Mutations in a minibinder against a DUF1214 domain-containing protein

The starting design is a helical minibinder of 92 residues, set against the strands and loops of a DUF1214 domain-containing protein from the Terrabacteria group. Every structure and binding outcome here is computed, not measured.

Target sequence: MSGGTETVNGWSQTVHVFDYNLDFFGPGTIDDPAWKIEDPRVRVGDRAVAAKAGLWGNHGYEAAYKMTFVDGDGAQLTGDHDYELTLSPPPPVDAFWSITMYDLPNFFMVANEIDRYSIGDRTPGIVSDADGGITIRLSRTQPGDAESAANWLPTPPGPFRPILRMYMPAAAALDGSYAPPPITRLARD

Starting design: SSPMERVKYKRDDLFLLIDGTKDLLGVWSMRLSGKNLAWVGRKIAKQKAYKRELMAILKSNDSDEVKEAKLDELHAIVKAEFAKIHAYLQSV

The predicted pose of the binder on its target:
């Protein structure tokens, strides 16, 4: 069952923060209630937790993520259509971000001809715009033009749910002021 | 590209693969019970162990060339486990 029902541009308002610090300590080793994740909405708004999560090493990899089931018109994302996602300006991170493709209802990362399960600012061969942003093509089949093909994230043939992961997210990603733009269904096909 | 840049990319790729696999396992942990749930729990613990190994490689005194080689070895292990997890979940 998906968490959080409120959306902006189709993307969830709830920010899921990976528990890198809890992974480091292991289950049952943390006695500080500020580090426990009992309600994700409470954790997203807790500055003390965000400050503590940033203390683990030179480049702590606290991650936050957002997900969407729908395009900009509110219609179910499905491999029957082609889409674009233009992340410009790029997601506000100090480390890196990615879009990972999952099928529905089982959340598999489905095999594809280019062995690409995610695409982000560190993916080799991507074409970036001047602000470091990227236009990603979400389609079942390879785009015909070279730029879109370089930035291609294959979809499954049926329903899917991409997840945006933001590693070392800036405050805007954590406090909800950042929302990714909507995924736009391409008119062709 | 430099060895340092390749280490950064391989680090980031491993984080994404491990975290993506944990998300998959997390979804299935809400659907499964009994032996299948126990299996999923063990695989979640294994993903956490892979992340600890990744951090240990990155924090070591090894050269970037040696770190890169260790990351390649870990990546092969993580990718093999990823494939095993997908095959198992498709069978249940």

Helix 1 supplies most of the interface. Its early turns meet target Arg122, Tyr61 and Phe96, its middle crosses the strands bearing Ser98, Arg165 and Tyr167, and its end rests on the target loop from Pro105 to Phe108. Helix 3 lies against target Phe108, Met109, Asp115 and Tyr117, while helix 2 makes little contact. Each trial is compared with the parent sequence, the best design so far.

Trial 1 changes aspartate 12 to alanine and lysine 22 to leucine, both in helix 1. Binder Asp12 touches target Phe96 and forms a salt bridge with Arg122, while binder Lys22 pairs with target Asp23. Predicted engagement with the target intensifies, and both mutations are kept. Ala12 sits against Phe96 and Arg122, Leu22 has no lasting contact, and binder Phe15 replaces Leu16 against Phe96. A small nonpolar residue may suit that aromatic surface, but neither mutation can be credited separately.

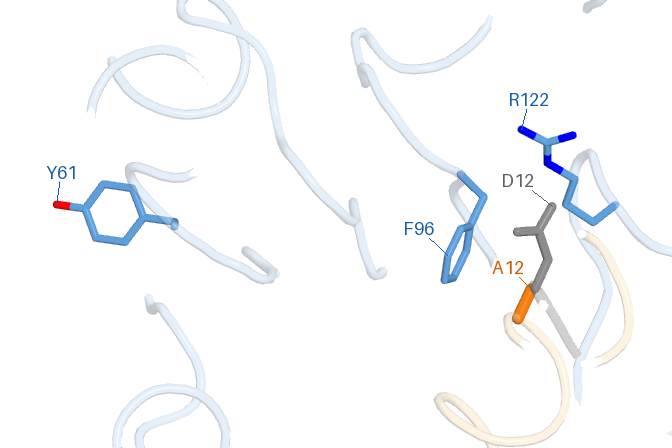
Aspartate 12 to alanine, with the old side chain gray, the new one orange, and target Tyr61, Phe96 and Arg122 blue. Throughout, dashed lines are the polar contacts of just the one model drawn; the discussion ignores those that don't recur across predictions.

Trial 2 changes leucine 24 to phenylalanine, where helix 1 meets target Phe107 and Phe108. Predicted binding is greatly weakened relative to the parent sequence, so leucine stays. The variant cannot be placed reliably on the target. A rigid ring may be too bulky beside these aromatics.

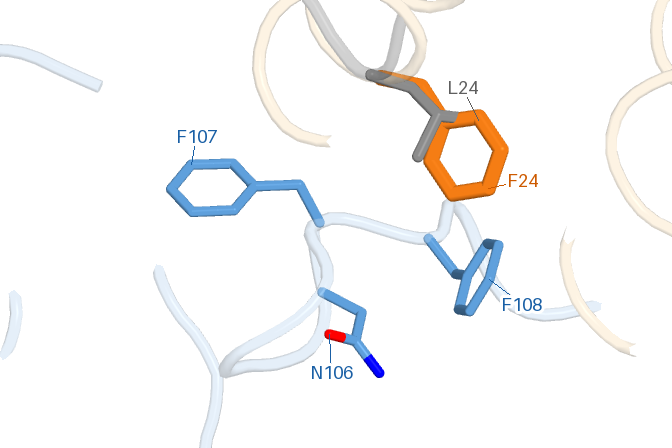
Leucine 24 to phenylalanine, overlaid on the earlier design's pose, with target Asn106, Phe107 and Phe108.

Trial 3 changes lysine 48 to threonine in helix 2. In the parent sequence, this lysine no longer touches the target consistently. Swapping in threonine is expected to leave a much weaker binder, and the mutation is dropped. Its placement is uncertain, and contacts do not explain the loss, though threonine's lower helix propensity could contribute.

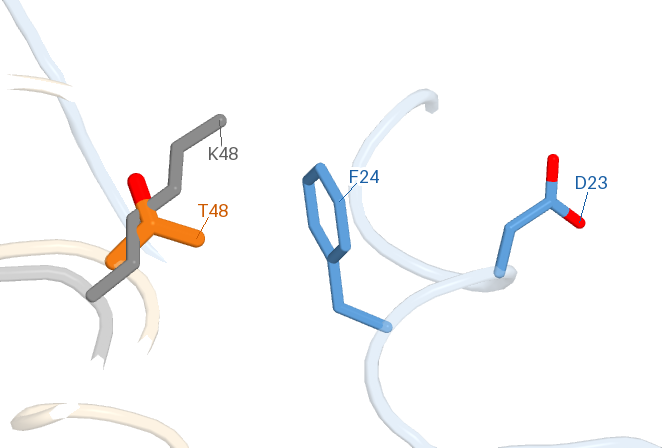
Lysine 48 to threonine, with target Asp23 and Phe24.

Trial 4 changes lysine 79 to glycine, at the salt bridge between helix 3 and target Asp115. Were the binder to take on glycine, the predicted result would be weaker binding, so lysine stays. The bridge disappears and the binder shifts: its Asp23 replaces Leu24 against target Phe107, and its Phe82 leaves target Tyr117. The charge pair probably helps seat helix 3, which glycine may also loosen.

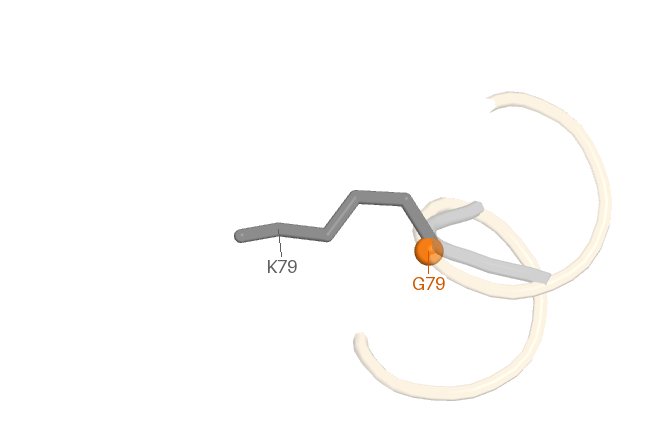
Lysine 79 to glycine, with the old binder overlaid on the new pose and no target residue near enough to draw.

Trial 5 changes leucine 16 to histidine and aspartate 19 to tyrosine, midway along helix 1. Binder Leu16 touches target Ser98 and Tyr167, while binder Asp19 touches target Tyr20 and hydrogen-bonds to Tyr167. Engagement is predicted to fade, and neither mutation is kept. No dependable bound arrangement emerges. Crowding or loss of the hydrogen bond could be responsible, but the two mutations cannot be separated.

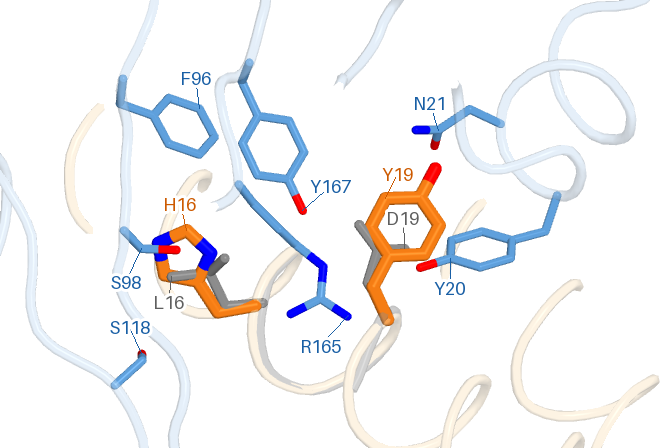
Leucine 16 to histidine and aspartate 19 to tyrosine, overlaid on the earlier pose, with target residues including Tyr20, Ser98, Arg165 and Tyr167.

Trial 6 changes aspartate 19 to valine alone, at the same contact with target Tyr20 and Tyr167. The computed call is much weaker binding than the parent sequence, which stands. The variant has no trustworthy placement. Valine cannot accept the hydrogen bond from Tyr167, suggesting that this site prefers a short, polar side chain.

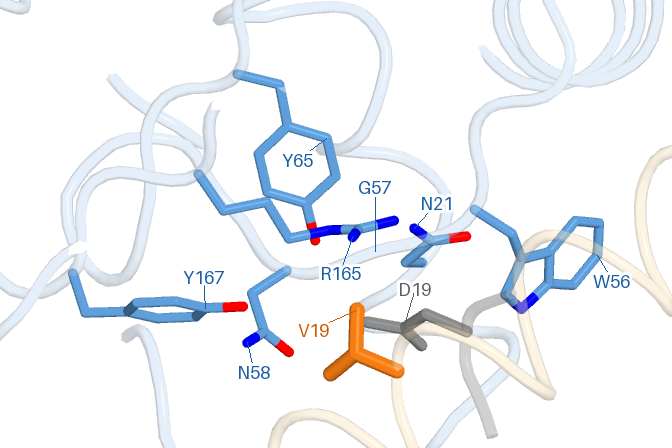
Aspartate 19 to valine, with target residues including Asn21, Tyr65, Arg165 and Tyr167.

Trial 7 changes tyrosine 9 to aspartate, early in helix 1, where the ring lies against target Arg122 and Pro124. Swapping in aspartate is predicted to give a much stronger binder, which becomes the parent sequence. Asp9 forms a salt bridge with Arg122. In the shifted pose, binder Glu5 adds a salt bridge and a backbone hydrogen bond to that arginine, and binder Arg11 hydrogen-bonds to target Tyr61. Acidic partners appear to suit Arg122 better than a ring does.

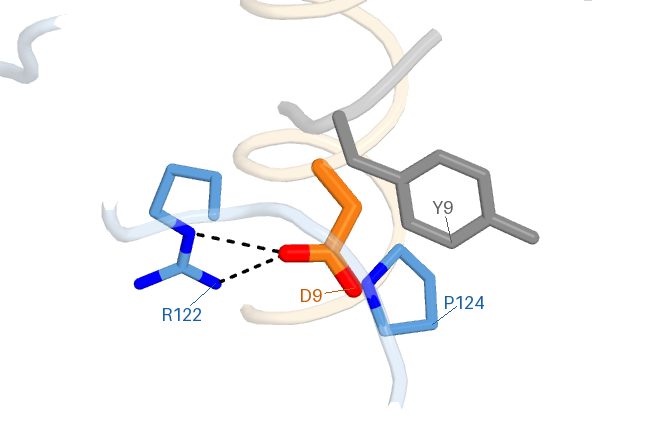
Tyrosine 9 to aspartate, with target Arg122 and Pro124.

Trial 8 changes arginine 11 to lysine and leucine 22 to glycine in helix 1. Binder Arg11 lies against target Tyr61 and Phe96 and hydrogen-bonds to the tyrosine, while binder Leu22 has no regular partner. Taking on both would bring a large predicted loss of binding, so neither is kept. The bound position is unresolved. Losing arginine's flat guanidinium group, softening the helix with glycine, or both could account for it.

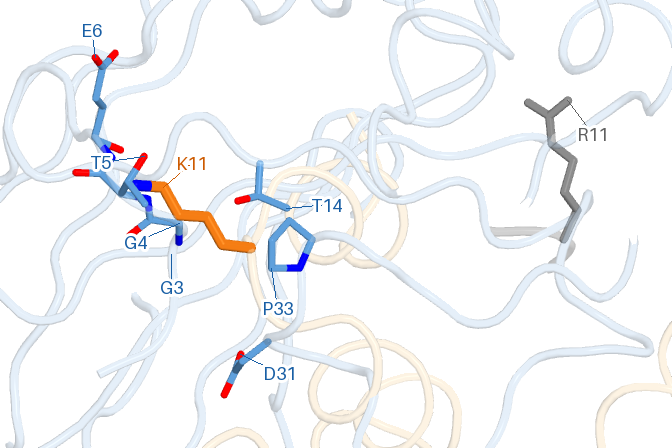
Arginine 11 to lysine, overlaid on the earlier pose, with target residues including Glu6, Thr14 and Asp31.

Trial 9 changes methionine 30 to tyrosine, at a late helix 1 position without persistent target contact. Modelled engagement remains about steady, and methionine stays. Tyr30 finds no partner either, which probably explains the tolerance, although the binder shifts and its Lys48 loses a contact with target Leu22.

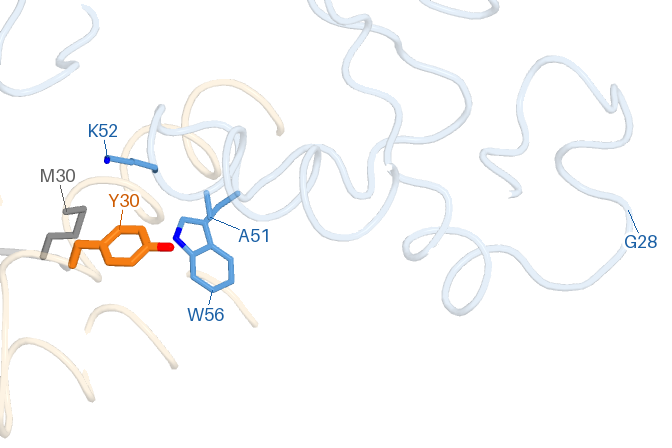
Methionine 30 to tyrosine, with target Gly28, Ala51, Lys52 and Trp56.

Trial 10 changes leucine 16 to aspartate. This helix 1 leucine now rests against target Ser98 and Ser118. Predicted binding is greatly improved relative to the parent sequence, and the mutation is carried forward. The pose adjusts, with Asp16 hydrogen-bonding to both serines and still sitting against Ser118. The carboxylate likely satisfies hydroxyl groups on these strands that leucine can only cover.

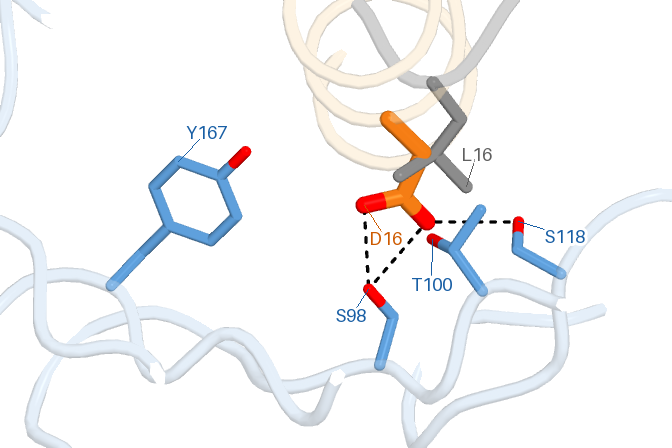
Leucine 16 to aspartate, with target Ser98, Thr100, Ser118 and Tyr167.

Trial 11 changes lysine 59 to leucine, at a helix 2 position with no sustained target contact. The swap is expected to leave a roughly equal binder and is not kept. Leu59 also stays free of the target. A shift pairs binder Lys51 with target Asp19, apparently to little net effect.

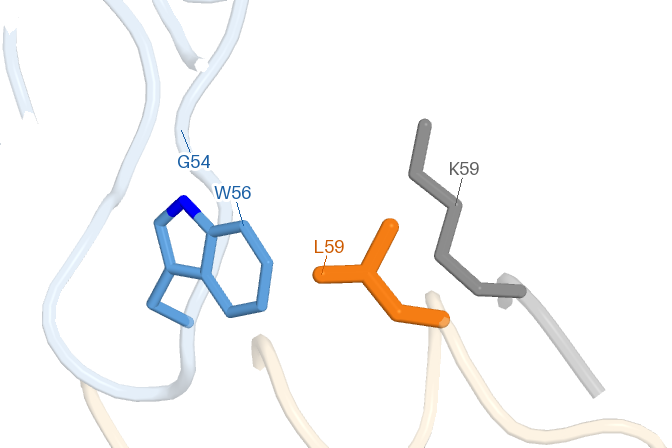
Lysine 59 to leucine, with target Gly54 and Trp56.

Trial 12 changes aspartate 16 to phenylalanine, where helix 1 hydrogen-bonds to target Ser98 and Ser118. Were the binder to take on this ring, predicted binding would weaken, so aspartate stays. Phe16 spreads over target Phe96, Trp97, Ser98, Ser118 and Tyr167, and binder Lys51 pairs with target Asp19 in the altered pose. Broader packing seems not to repay the lost hydrogen bonds.

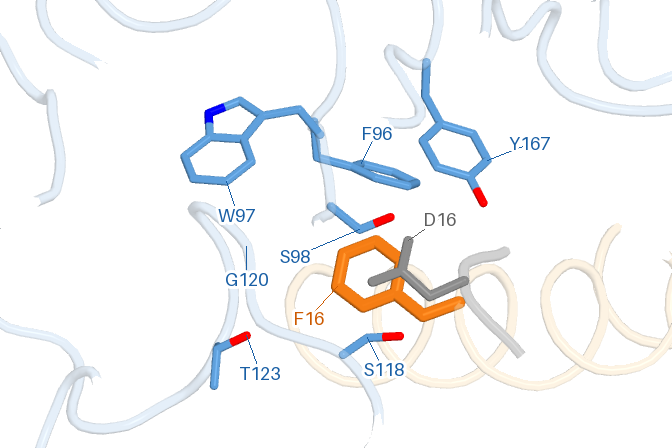
Aspartate 16 to phenylalanine, with target residues including Phe96, Trp97, Ser98, Ser118 and Tyr167.

Trial 13 changes glycine 41 to tyrosine, at a helix 2 site that does not engage the target. Predicted binding holds about steady, and the parent sequence stands. The pose moves, but Tyr41 gains no lasting contact, so the ring probably has room without anything to grip.

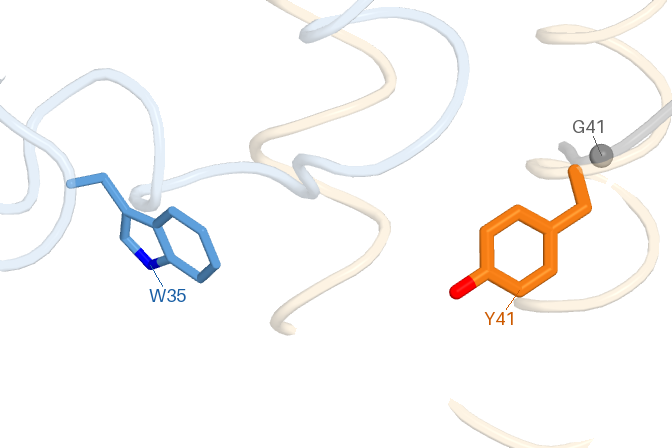
Glycine 41 to tyrosine, with target Trp35.

Trial 14 changes glutamate 5 to isoleucine. Near the start of helix 1, Glu5 holds target Arg122 through a salt bridge and a backbone hydrogen bond. The computed call is sharply weakened binding, and glutamate stays. Ile5 makes no stable contact. As the binder moves, its Asp9 loses the bridge to Arg122 and its Gly20 loses a backbone hydrogen bond to target Tyr102. Glu5 thus appears to help position the whole helix.

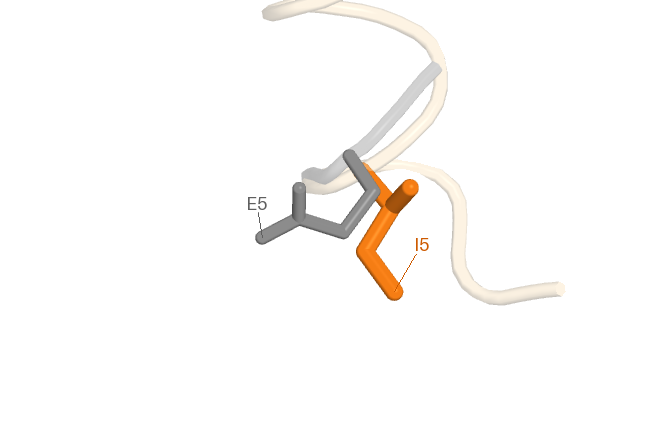
Glutamate 5 to isoleucine, with the old binder overlaid on the new pose and no target residue near enough to draw.

Trial 15 changes valine 27 to histidine, where helix 1 touches target Phe107. Swapping in histidine is predicted to leave about as good a binder, and valine stays. His27 still meets Phe107 after a shift, suggesting that either side chain can supply this packing.

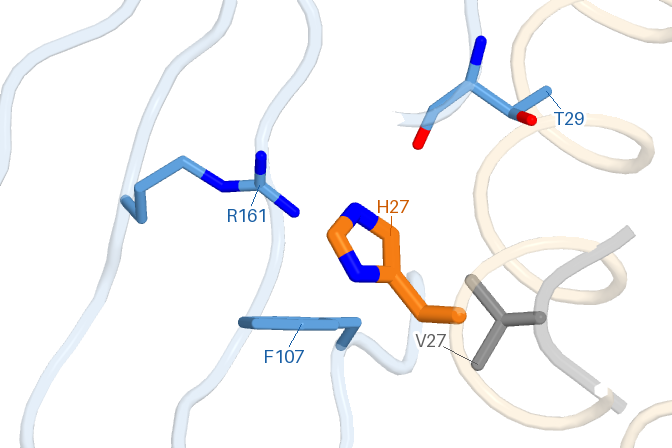
Valine 27 to histidine, with target Thr29, Phe107 and Arg161.

Trial 16 changes glycine 20 to phenylalanine, where the helix 1 backbone hydrogen-bonds to target Tyr102. With this mutation, the expected result would be a large loss of binding, so glycine stays. Phe20 contacts target Thr100, Tyr102 and Met109, and binder Asp19 gains a backbone hydrogen bond to target Arg165. However, binder Asp16 and Phe82 lose their packing against target Ser118 and Tyr117, respectively, and binder Lys79 parts from target Asp115. The ring likely wedges apart surfaces that glycine lets approach closely.

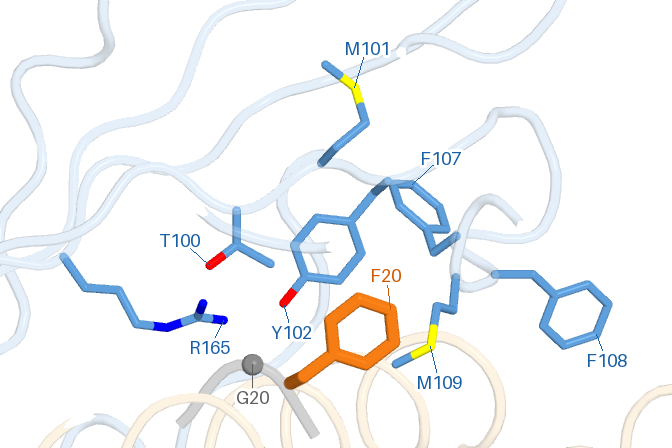
Glycine 20 to phenylalanine, with target residues including Thr100, Tyr102, Met109 and Arg165.

Trial 17 changes leucine 37 to histidine, at a helix 2 position clear of the target. Engagement is predicted to remain much the same, and leucine stays. Despite a shift in pose, His37 also lies outside the interface, which is probably why it matters little.

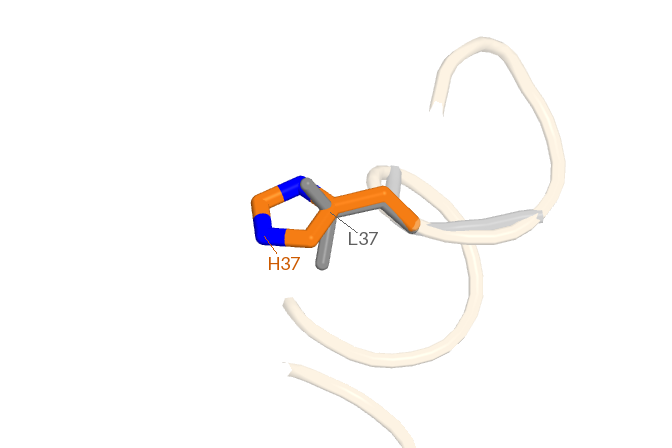
Leucine 37 to histidine, with the old binder overlaid on the new pose and no target residue near enough to draw.

Trial 18 changes serine 29 to asparagine in helix 1 and methionine 55 to aspartate in helix 2. The serine touches target Phe25, and the methionine touches target Gly60. Predicted binding is essentially unchanged relative to the parent sequence, and neither mutation is kept. In the shifted pose, Asn29 leaves Phe25 while Asp55 hydrogen-bonds to the Gly60 backbone. The effects may cancel, or both may be small.

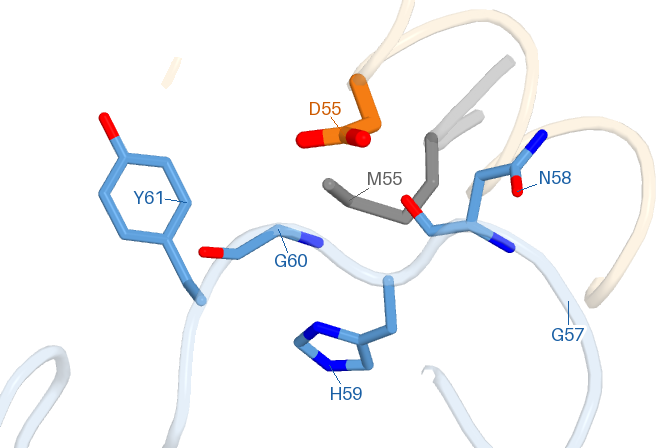
Methionine 55 to aspartate, with target residues including His59, Gly60 and Tyr61.

The best design overall comes from trial 10 and is predicted to bind far better than the start, with a confidently modelled interface. It carries tyrosine 9 to aspartate, aspartate 12 to alanine, leucine 16 to aspartate and lysine 22 to leucine.

Final design: SSPMERVKDKRADLFDLIDGTLDLLGVWSMRLSGKNLAWVGRKIAKQKAYKRELMAILKSNDSDEVKEAKLDELHAIVKAEFAKIHAYLQSV

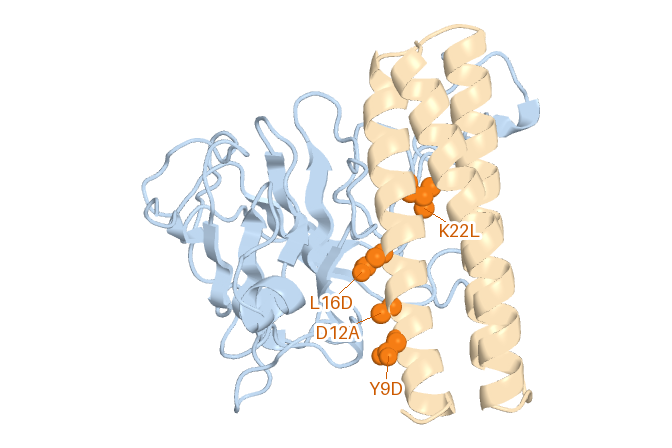
The final complex, with the target pale blue, the binder pale orange, and side chains that differ from the start as orange spheres.

Against this target, the predictions favor a closely seated helix 1 with well-placed acidic side chains: Glu5 and Asp9 for target Arg122, Asp16 for target Ser98 and Ser118, and Asp19 for target Tyr167. They also favor tiny Gly20 beside target Tyr102, aliphatic Leu24 against target Phe107 and Phe108, and positive Lys79 on helix 3 opposite target Asp115. Binder Lys48 is preferred to threonine for reasons the contacts leave open.

The modelled interface also places binder Arg11, Ala12 and Phe15 on the target's Tyr61 and Phe96 patch, and binder Trp28, Phe82, His86 and Leu89 around target Phe108 and Met109, though no trial isolates their contributions. The mutations tried at binder positions 27, 29, 30, 37, 41, 55 and 59 make little difference. The predictions argue against nonpolar residues at binder positions 5, 16 and 19, bulky rings at 9, 20 and 24, and glycine at 79.